Student: The target is the Stage 0 sporulation protein A homolog from Desulfitobacteriaceae: MLTAGLNISLCDDGALQRAYVKLIIQDYESRCGVRFNLYEFSSGEELLEKFNENPNLFDLFFLDHRMKKITGLEAASSIRQRNKACHIVFITASEEQEDFAAVSPLRVLNKPAQPAAIWDILDKVSAEKVSCSHSG

The starting nanobody is: EVQLVESGGGLVQPGRSLTLSCAASGFYSDGDLMGWYRQAPGKQRELVAAIRESGTSLADSVKGRFTISRDNAKNSIYLQMNSLRPEDTALYYCARIEFTSGWLELDVWGQGTQVTVSS

Modelled complex:
Amino acid sequence: MLTAGLNISLCDDGALQRAYVKLIIQDYESRCGVRFNLYEFSSGEELLEKFNENPNLFDLFFLDHRMKKITGLEAASSIRQRNKACHIVFITASEEQEDFAAVSPLRVLNKPAQPAAIWDILDKVSAEKVSCSHSG
Amino acid sequence: EVQLVESGGGLVQPGRSLTLSCAASGFYSDGDLMGWYRQAPGKQRELVAAIRESGTSLADSVKGRFTISRDNAKNSIYLQMNSLRPEDTALYYCARIEFTSGWLELDVWGQGTQVTVSS
């Protein structure tokens, strides 16, 4: 049976914050019996370098907003110039003072991201990918 | 009221292995986010490994050489360190990470155990 192997970007310049999101996703993988391809980035610049090599690689981005050089919103704006289909989720301390809507995010979460909110996102994105394969 | 006690450090030659232990007393839960940190002289403390329910995370510098595990019956977490290098020389801390006012912070950590890798 085919498993939907989502390619997921985790981008946060804080190693602990990035590890936290990764651990929540891995707990989902264990409980649901799925495997994702997780890509970790410590800056928006690293993320965009990889994204620009293959703009269709990632299905889902988890982005911190406040990063040292480019912000999560700036990175998402660059992503949206080349990929309108991928899902963008912000995990940020500041939600109402930025125009995240301009990049059509799936969700904007406050830090610390609740495990249930991340799991809901994973359910939704996984269902979209898997359910498209059942035509017949 | 959690106390963490690290042990297992020492002086070893490059290429050898060590196992660090962290015994927790007080409240300890399977879902607690626990980590190993290290700090070399003159450097910032860095996350080496973290563990939650079943998920683990390792710093890039130690992937393939270190593993983290836990034994809930003993309220302990472990750091298995293989293929040690001189740059792994540091004071190693065990810590519990908690949510405080909207972000993750270290709420408890131990005194540390010294690991020295030298010929």

Tutor: All the structures and outcomes we discuss are computed predictions, not laboratory measurements.

Student: Numbering sequentially along each chain, the first round is Thr56Ser + Leu104Tyr in the binder. What happens?

Tutor: Thr56 in CDR2 makes a backbone hydrogen bond to the target's Gln26, while Leu104 in CDR3 rests against its Leu16, Gln17 and Tyr20. The variant ranks lower, so the start remains the parent sequence. No reliable pose emerges, leaving the cause open.

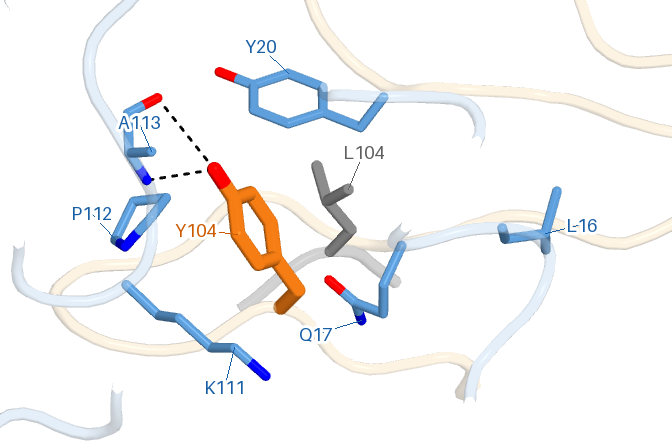
Leu104Tyr is shown with the old side chain gray, the new one orange, and target residues including Leu16, Gln17 and Tyr20 blue. Here and below, any dashes link polar atoms that lie close in one sampled model; the discussion ignores those that don't recur across predictions.

Student: What about Arg52Tyr + Ser57Phe?

Tutor: Both are in CDR2. Arg52 lies against target Leu23 and forms a salt bridge with Asp27; Ser57 grazes Ala19, Lys22 and Leu23. Predicted affinity is much lower. The pose is uncertain, but tyrosine cannot keep the salt bridge, and phenylalanine may be too bulky.

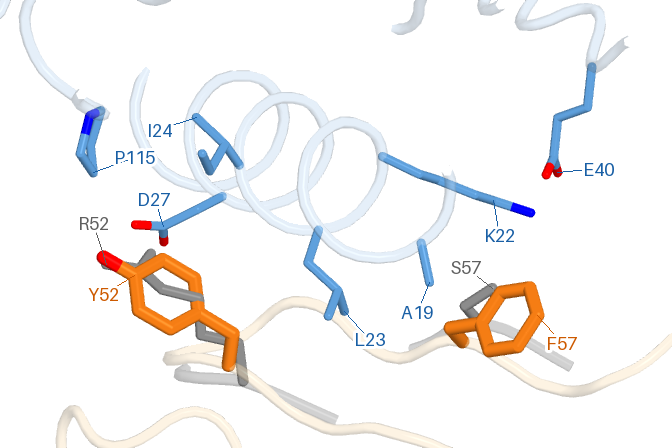
Arg52Tyr + Ser57Phe appears with target Ala19, Lys22, Leu23 and Asp27.

Student: And Leu33Asn + Ser57Tyr?

Tutor: Leu33 in CDR1 brushes target Tyr20 and Leu23, the latter also within reach of Ser57. The predicted effect is strongly negative, with no dependable pose. Putting a polar group beside hydrophobic residues could hurt, as could a ring at 57.

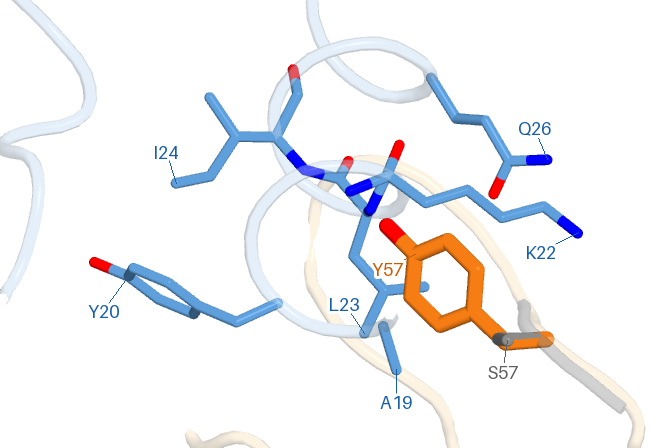
Ser57Tyr is laid onto the parent's pose beside target Ala19, Lys22 and Leu23.

Student: How does Thr56Leu + Ile97Leu fare?

Tutor: Thr56 has its backbone bond to target Gln26, and Ile97 in CDR3 leans on target Leu16. This pair is predicted to diminish binding. The binder cannot be placed reliably, so contacts offer no explanation.

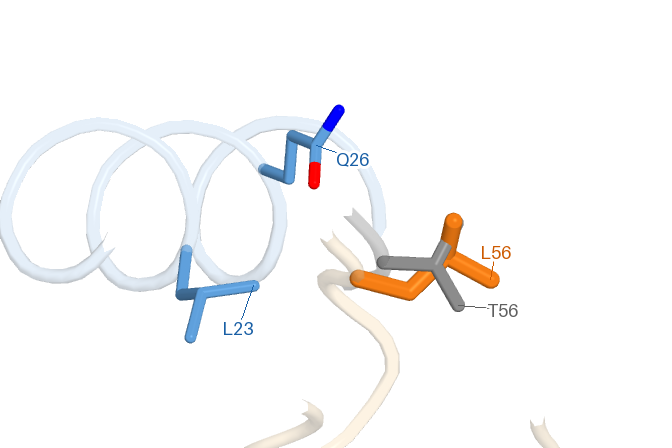
Thr56Leu is drawn with target Leu23 and Gln26.

Student: What does Ser57Arg + Phe99Tyr do?

Tutor: Ser57 sits near target Lys22, and Phe99 in CDR3 presses against target Tyr20 and Pro112. The variant ranks far lower. Without a trustworthy pose I can only infer: arginine brings bulk and positive charge near a lysine, while tyrosine adds a hydroxyl to a largely nonpolar contact.

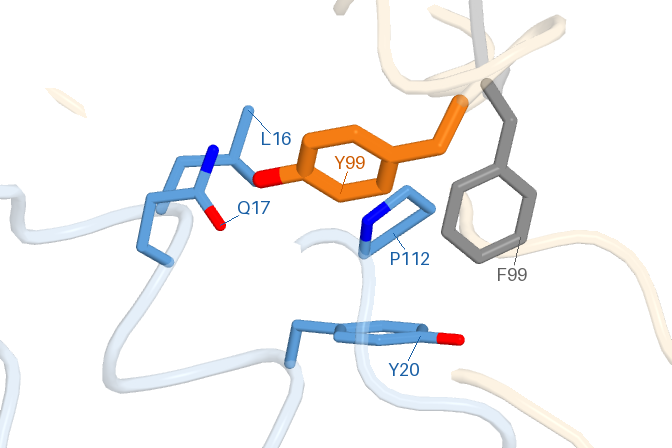
Phe99Tyr is overlaid on the parent's pose with target Leu16, Gln17, Tyr20 and Pro112.

Student: What about Glu53His + Ser54Arg?

Tutor: In CDR2, Glu53 forms a salt bridge with target Arg31 but also lies against the like-charged Asp27. Ser54 hydrogen-bonds to Asp27 and Ser30. The modelled interaction gets much stronger, and this becomes the parent sequence.

His53 stays against Asp27, while Arg54 only skims Ser30. Binder Leu33 and Ser57 settle against Tyr20 and Lys22 respectively, and Gly55 loses a backbone bond to Asp27. Easing repulsion near Asp27 plausibly outweighs the lost salt bridge and hydrogen bonds, though neither mutation can be credited alone.

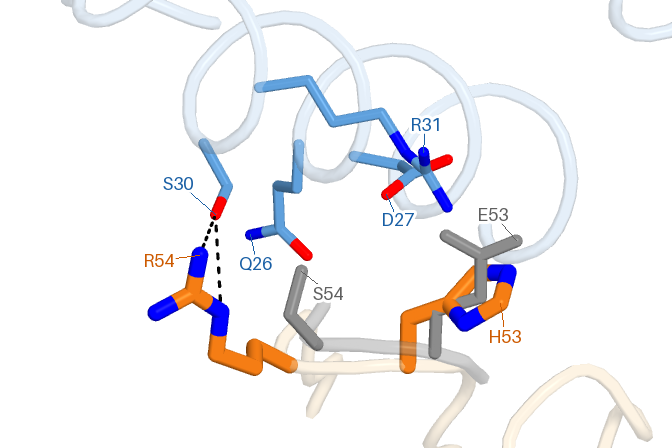
Glu53His + Ser54Arg is shown with target Gln26, Asp27, Ser30 and Arg31.

Student: And Thr56Glu?

Tutor: Thr56 still has its backbone bond to target Gln26. Predicted affinity is essentially unchanged, so the parent sequence stays. Glu56 keeps that bond, which probably depends little on this side chain.

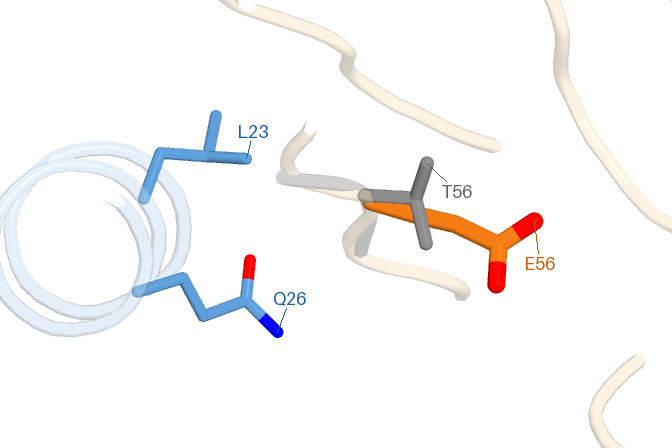
Thr56Glu appears beside target Leu23 and Gln26.

Student: How does His53Tyr + Trp103Gly do?

Tutor: His53 rests on target Asp27, and Trp103 in CDR3 just reaches target Pro112. The pair is predicted to boost binding, and both mutations carry forward. Tyr53 and Gly103 make much the same contacts as before, so the reason is unclear. Tyrosine may fit better, or removing a little-used tryptophan may help the loop settle.

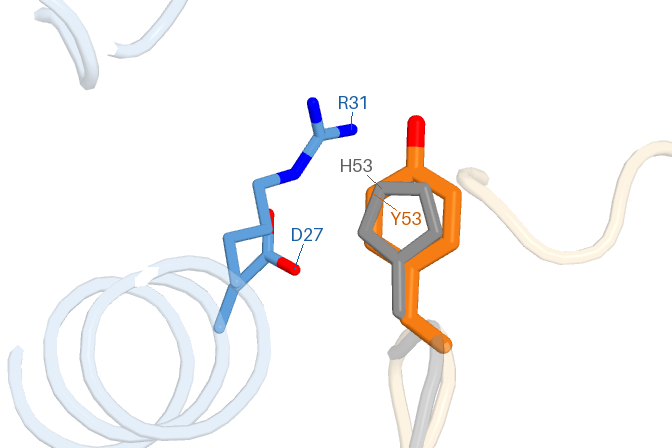
His53Tyr is drawn with target Asp27 and Arg31.

Student: What happens with Thr56Tyr + Ser57Leu?

Tutor: Thr56 bonds to target Gln26, and Ser57 now nestles against Ala19 and Lys22. The modelled interaction gets much weaker. There is no convincing pose, but a larger residue at 57 is again a suspect.

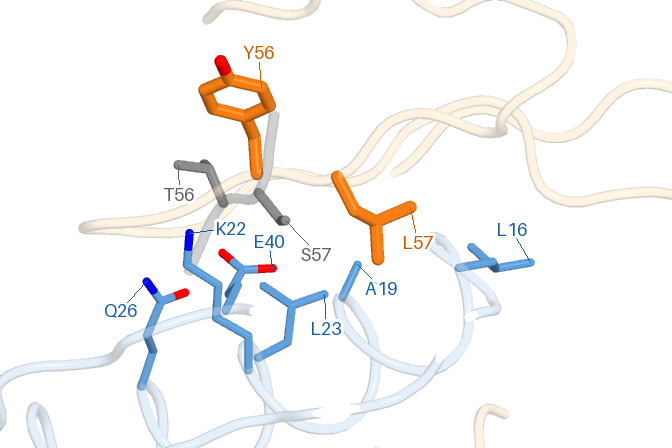
Thr56Tyr + Ser57Leu is shown with target Ala19, Lys22, Leu23 and Gln26.

Student: And Tyr53Leu + Gly55Glu?

Tutor: Tyr53 lies on target Asp27, while Gly55 in CDR2 lightly contacts Leu23 and Gln26. The predicted effect is negative. Leu53 hardly reaches Asp27. Glu55 meets Leu23, Gln26 and Asp27 and hydrogen-bonds to Ser30, but binder Thr56 loses its bond and Ser57 trades Ala19 and Lys22 for Leu23. Returning an acid to Asp27's side may cost more than the added contacts provide.

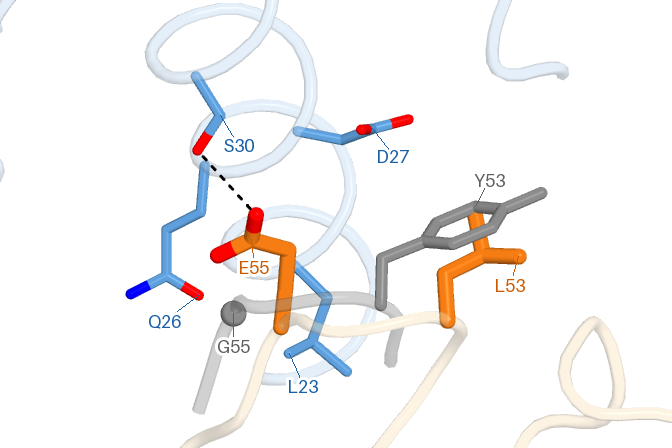
Tyr53Leu + Gly55Glu appears with target Leu23, Gln26, Asp27 and Ser30.

Student: What about Gly55His + Thr56Asn?

Tutor: Both old residues sit by target Gln26, with Thr56 supplying the backbone bond. This variant ranks lower. His55 lies against Gln26 and Asp27, but Asn56 lacks the bond and only grazes Lys22, Leu23 and Gln26. A side chain at 55 may disturb the turn, although the two effects are not separated.

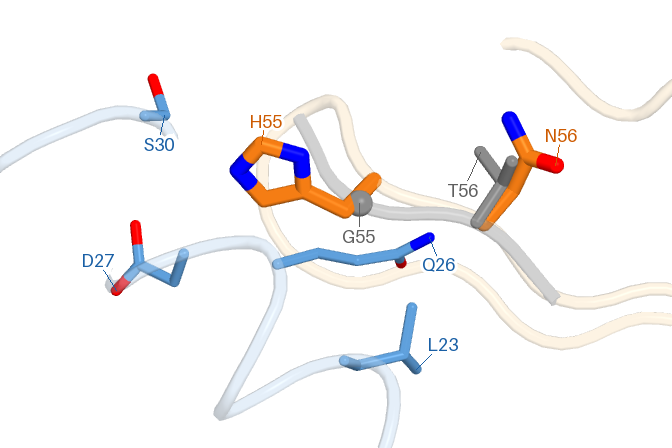
Gly55His + Thr56Asn is drawn beside target Leu23, Gln26, Asp27 and Ser30.

Student: How does Ala50Met + Gly55Ser fare?

Tutor: Ala50 in CDR2 has faint contact with target Ala19 and Leu23, as Gly55 does with Leu23 and Gln26. Predicted affinity is far lower.

Met50 reaches Leu16, Ala19, Tyr20 and Leu23, and Ser55 hydrogen-bonds to Asp27, but the binder shifts. It loses the Arg52 salt bridge, the Tyr53 contact and the Thr56 bond, and its Asp60 approaches the like-charged target Glu40. The added bulk probably wins local contacts at the expense of the overall fit.

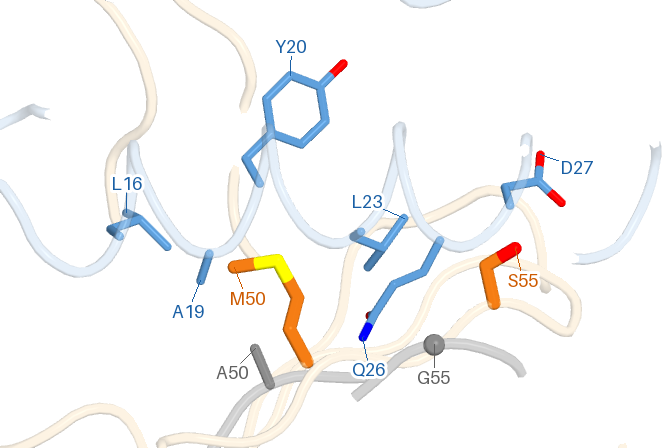
Ala50Met + Gly55Ser is shown with target Leu16, Ala19, Tyr20, Leu23 and Asp27.

Student: What does Tyr53His + Leu104Val do?

Tutor: Tyr53 contacts target Asp27, and Leu104 spans Leu16, Gln17, Tyr20 and Pro112. The modelled interaction gets weaker. His53 still meets Asp27, but Val104 has no lasting contact, and binder Phe99 picks up Leu16 and Gln17. Valine's shorter reach, the loss of tyrosine, or both could be responsible.

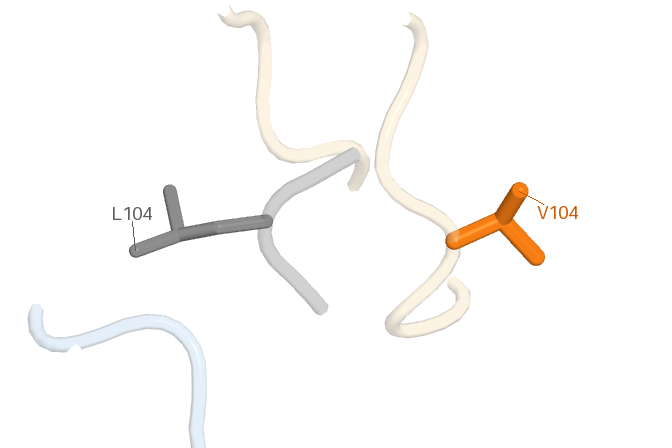
Leu104Val is shown with the old binder laid onto the new pose and no target residue near enough to draw.

Student: And Ser57Val?

Tutor: Ser57 sits against target Ala19 and Lys22. This mutation is predicted to diminish binding sharply. Val57 keeps both contacts and adds Leu23, so contacts alone do not explain it. Since every variant with a larger residue here fares badly, I infer that the spot needs serine's small size or its hydroxyl.

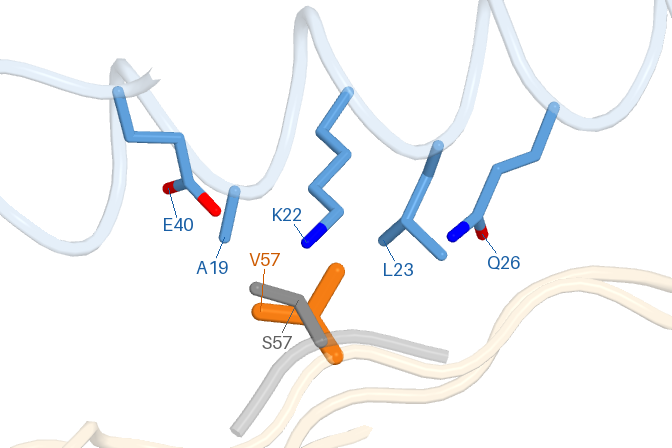
Ser57Val appears with target Ala19, Lys22 and Leu23.

Student: What about Phe99Asp + Leu104Ser?

Tutor: Both old residues cover target Tyr20 and Pro112, and Leu104 also meets Leu16 and Gln17. The predicted effect is large and negative. Asp99 makes no stable contact, Ser104 merely brushes Gln17 and Lys111, and the binder moves, losing the salt bridge from its Lys63 to target Glu40. Small polar residues presumably leave this hydrophobic patch without a partner.

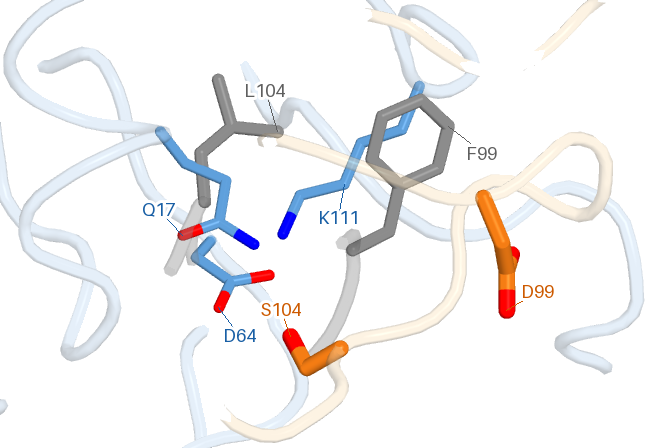
Phe99Asp + Leu104Ser is drawn with target Gln17, Asp64 and Lys111, the old binder laid onto the new pose.

Student: How does Asp107Tyr do?

Tutor: Asp107 in CDR3 has no consistent contact with the target. The variant ranks higher and becomes the parent sequence. Tyr107 only grazes target Leu16, but binder Phe99 and Glu105 now lie against that leucine, while Leu104 gives up its close contacts with Leu16, Gln17 and Tyr20. The benefit seems indirect, perhaps from CDR3 rearranging around Leu16.

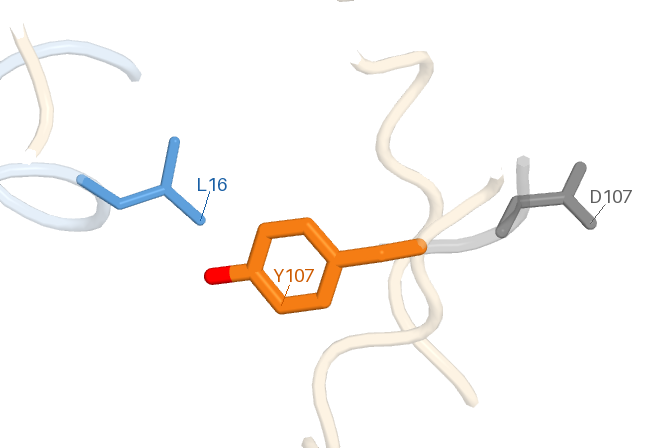
Asp107Tyr is shown beside target Leu16.

Student: Which design is best overall?

Tutor: That one, which ranks far higher than the start and has a confidently predicted interface. It carries Glu53Tyr + Ser54Arg + Trp103Gly + Asp107Tyr: EVQLVESGGGLVQPGRSLTLSCAASGFYSDGDLMGWYRQAPGKQRELVAAIRYRGTSLADSVKGRFTISRDNAKNSIYLQMNSLRPEDTALYYCARIEFTSGGLELYVWGQGTQVTVSS

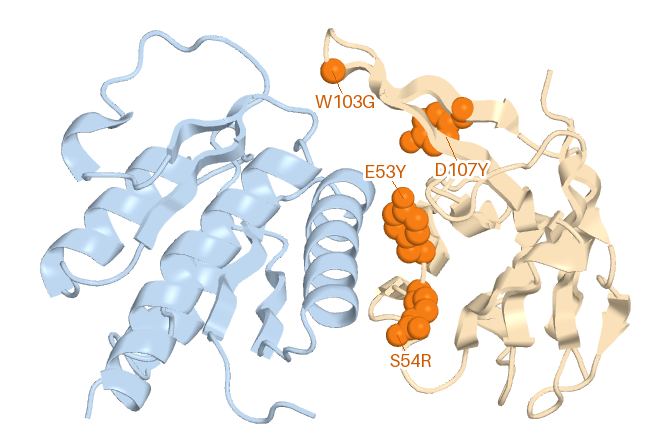
The whole final complex has the target pale blue, the binder pale orange, and side chains that differ from the start as orange spheres.

Student: So what does this target want from a binder?

Tutor: The predictions favor hydrophobic cover for the helix face bearing Leu16 and Tyr20, and for nearby Pro112. The binder supplies it through Leu33, framework Leu47, Ile97 and Phe99, with tyrosine preferred over aspartate at 107. Variants replacing Leu104 rank lower, but each has a second mutation, and its contacts fade in the best design.

Around target Asp27, they favor positive or neutral partners: Arg52 for the salt bridge, Tyr53 lying alongside, and Arg54 hydrogen-bonding to Ser30. Binder Thr56 adds a backbone bond to Gln26, which glutamate also supports, and framework Lys63 pairs with Glu40.

They also favor keeping binder positions 50, 55 and 57 small, with the clearest evidence for Ser57. Avoid acids beside Asp27, small polar residues at both 99 and 104, and bulk that adds contacts while displacing existing ones.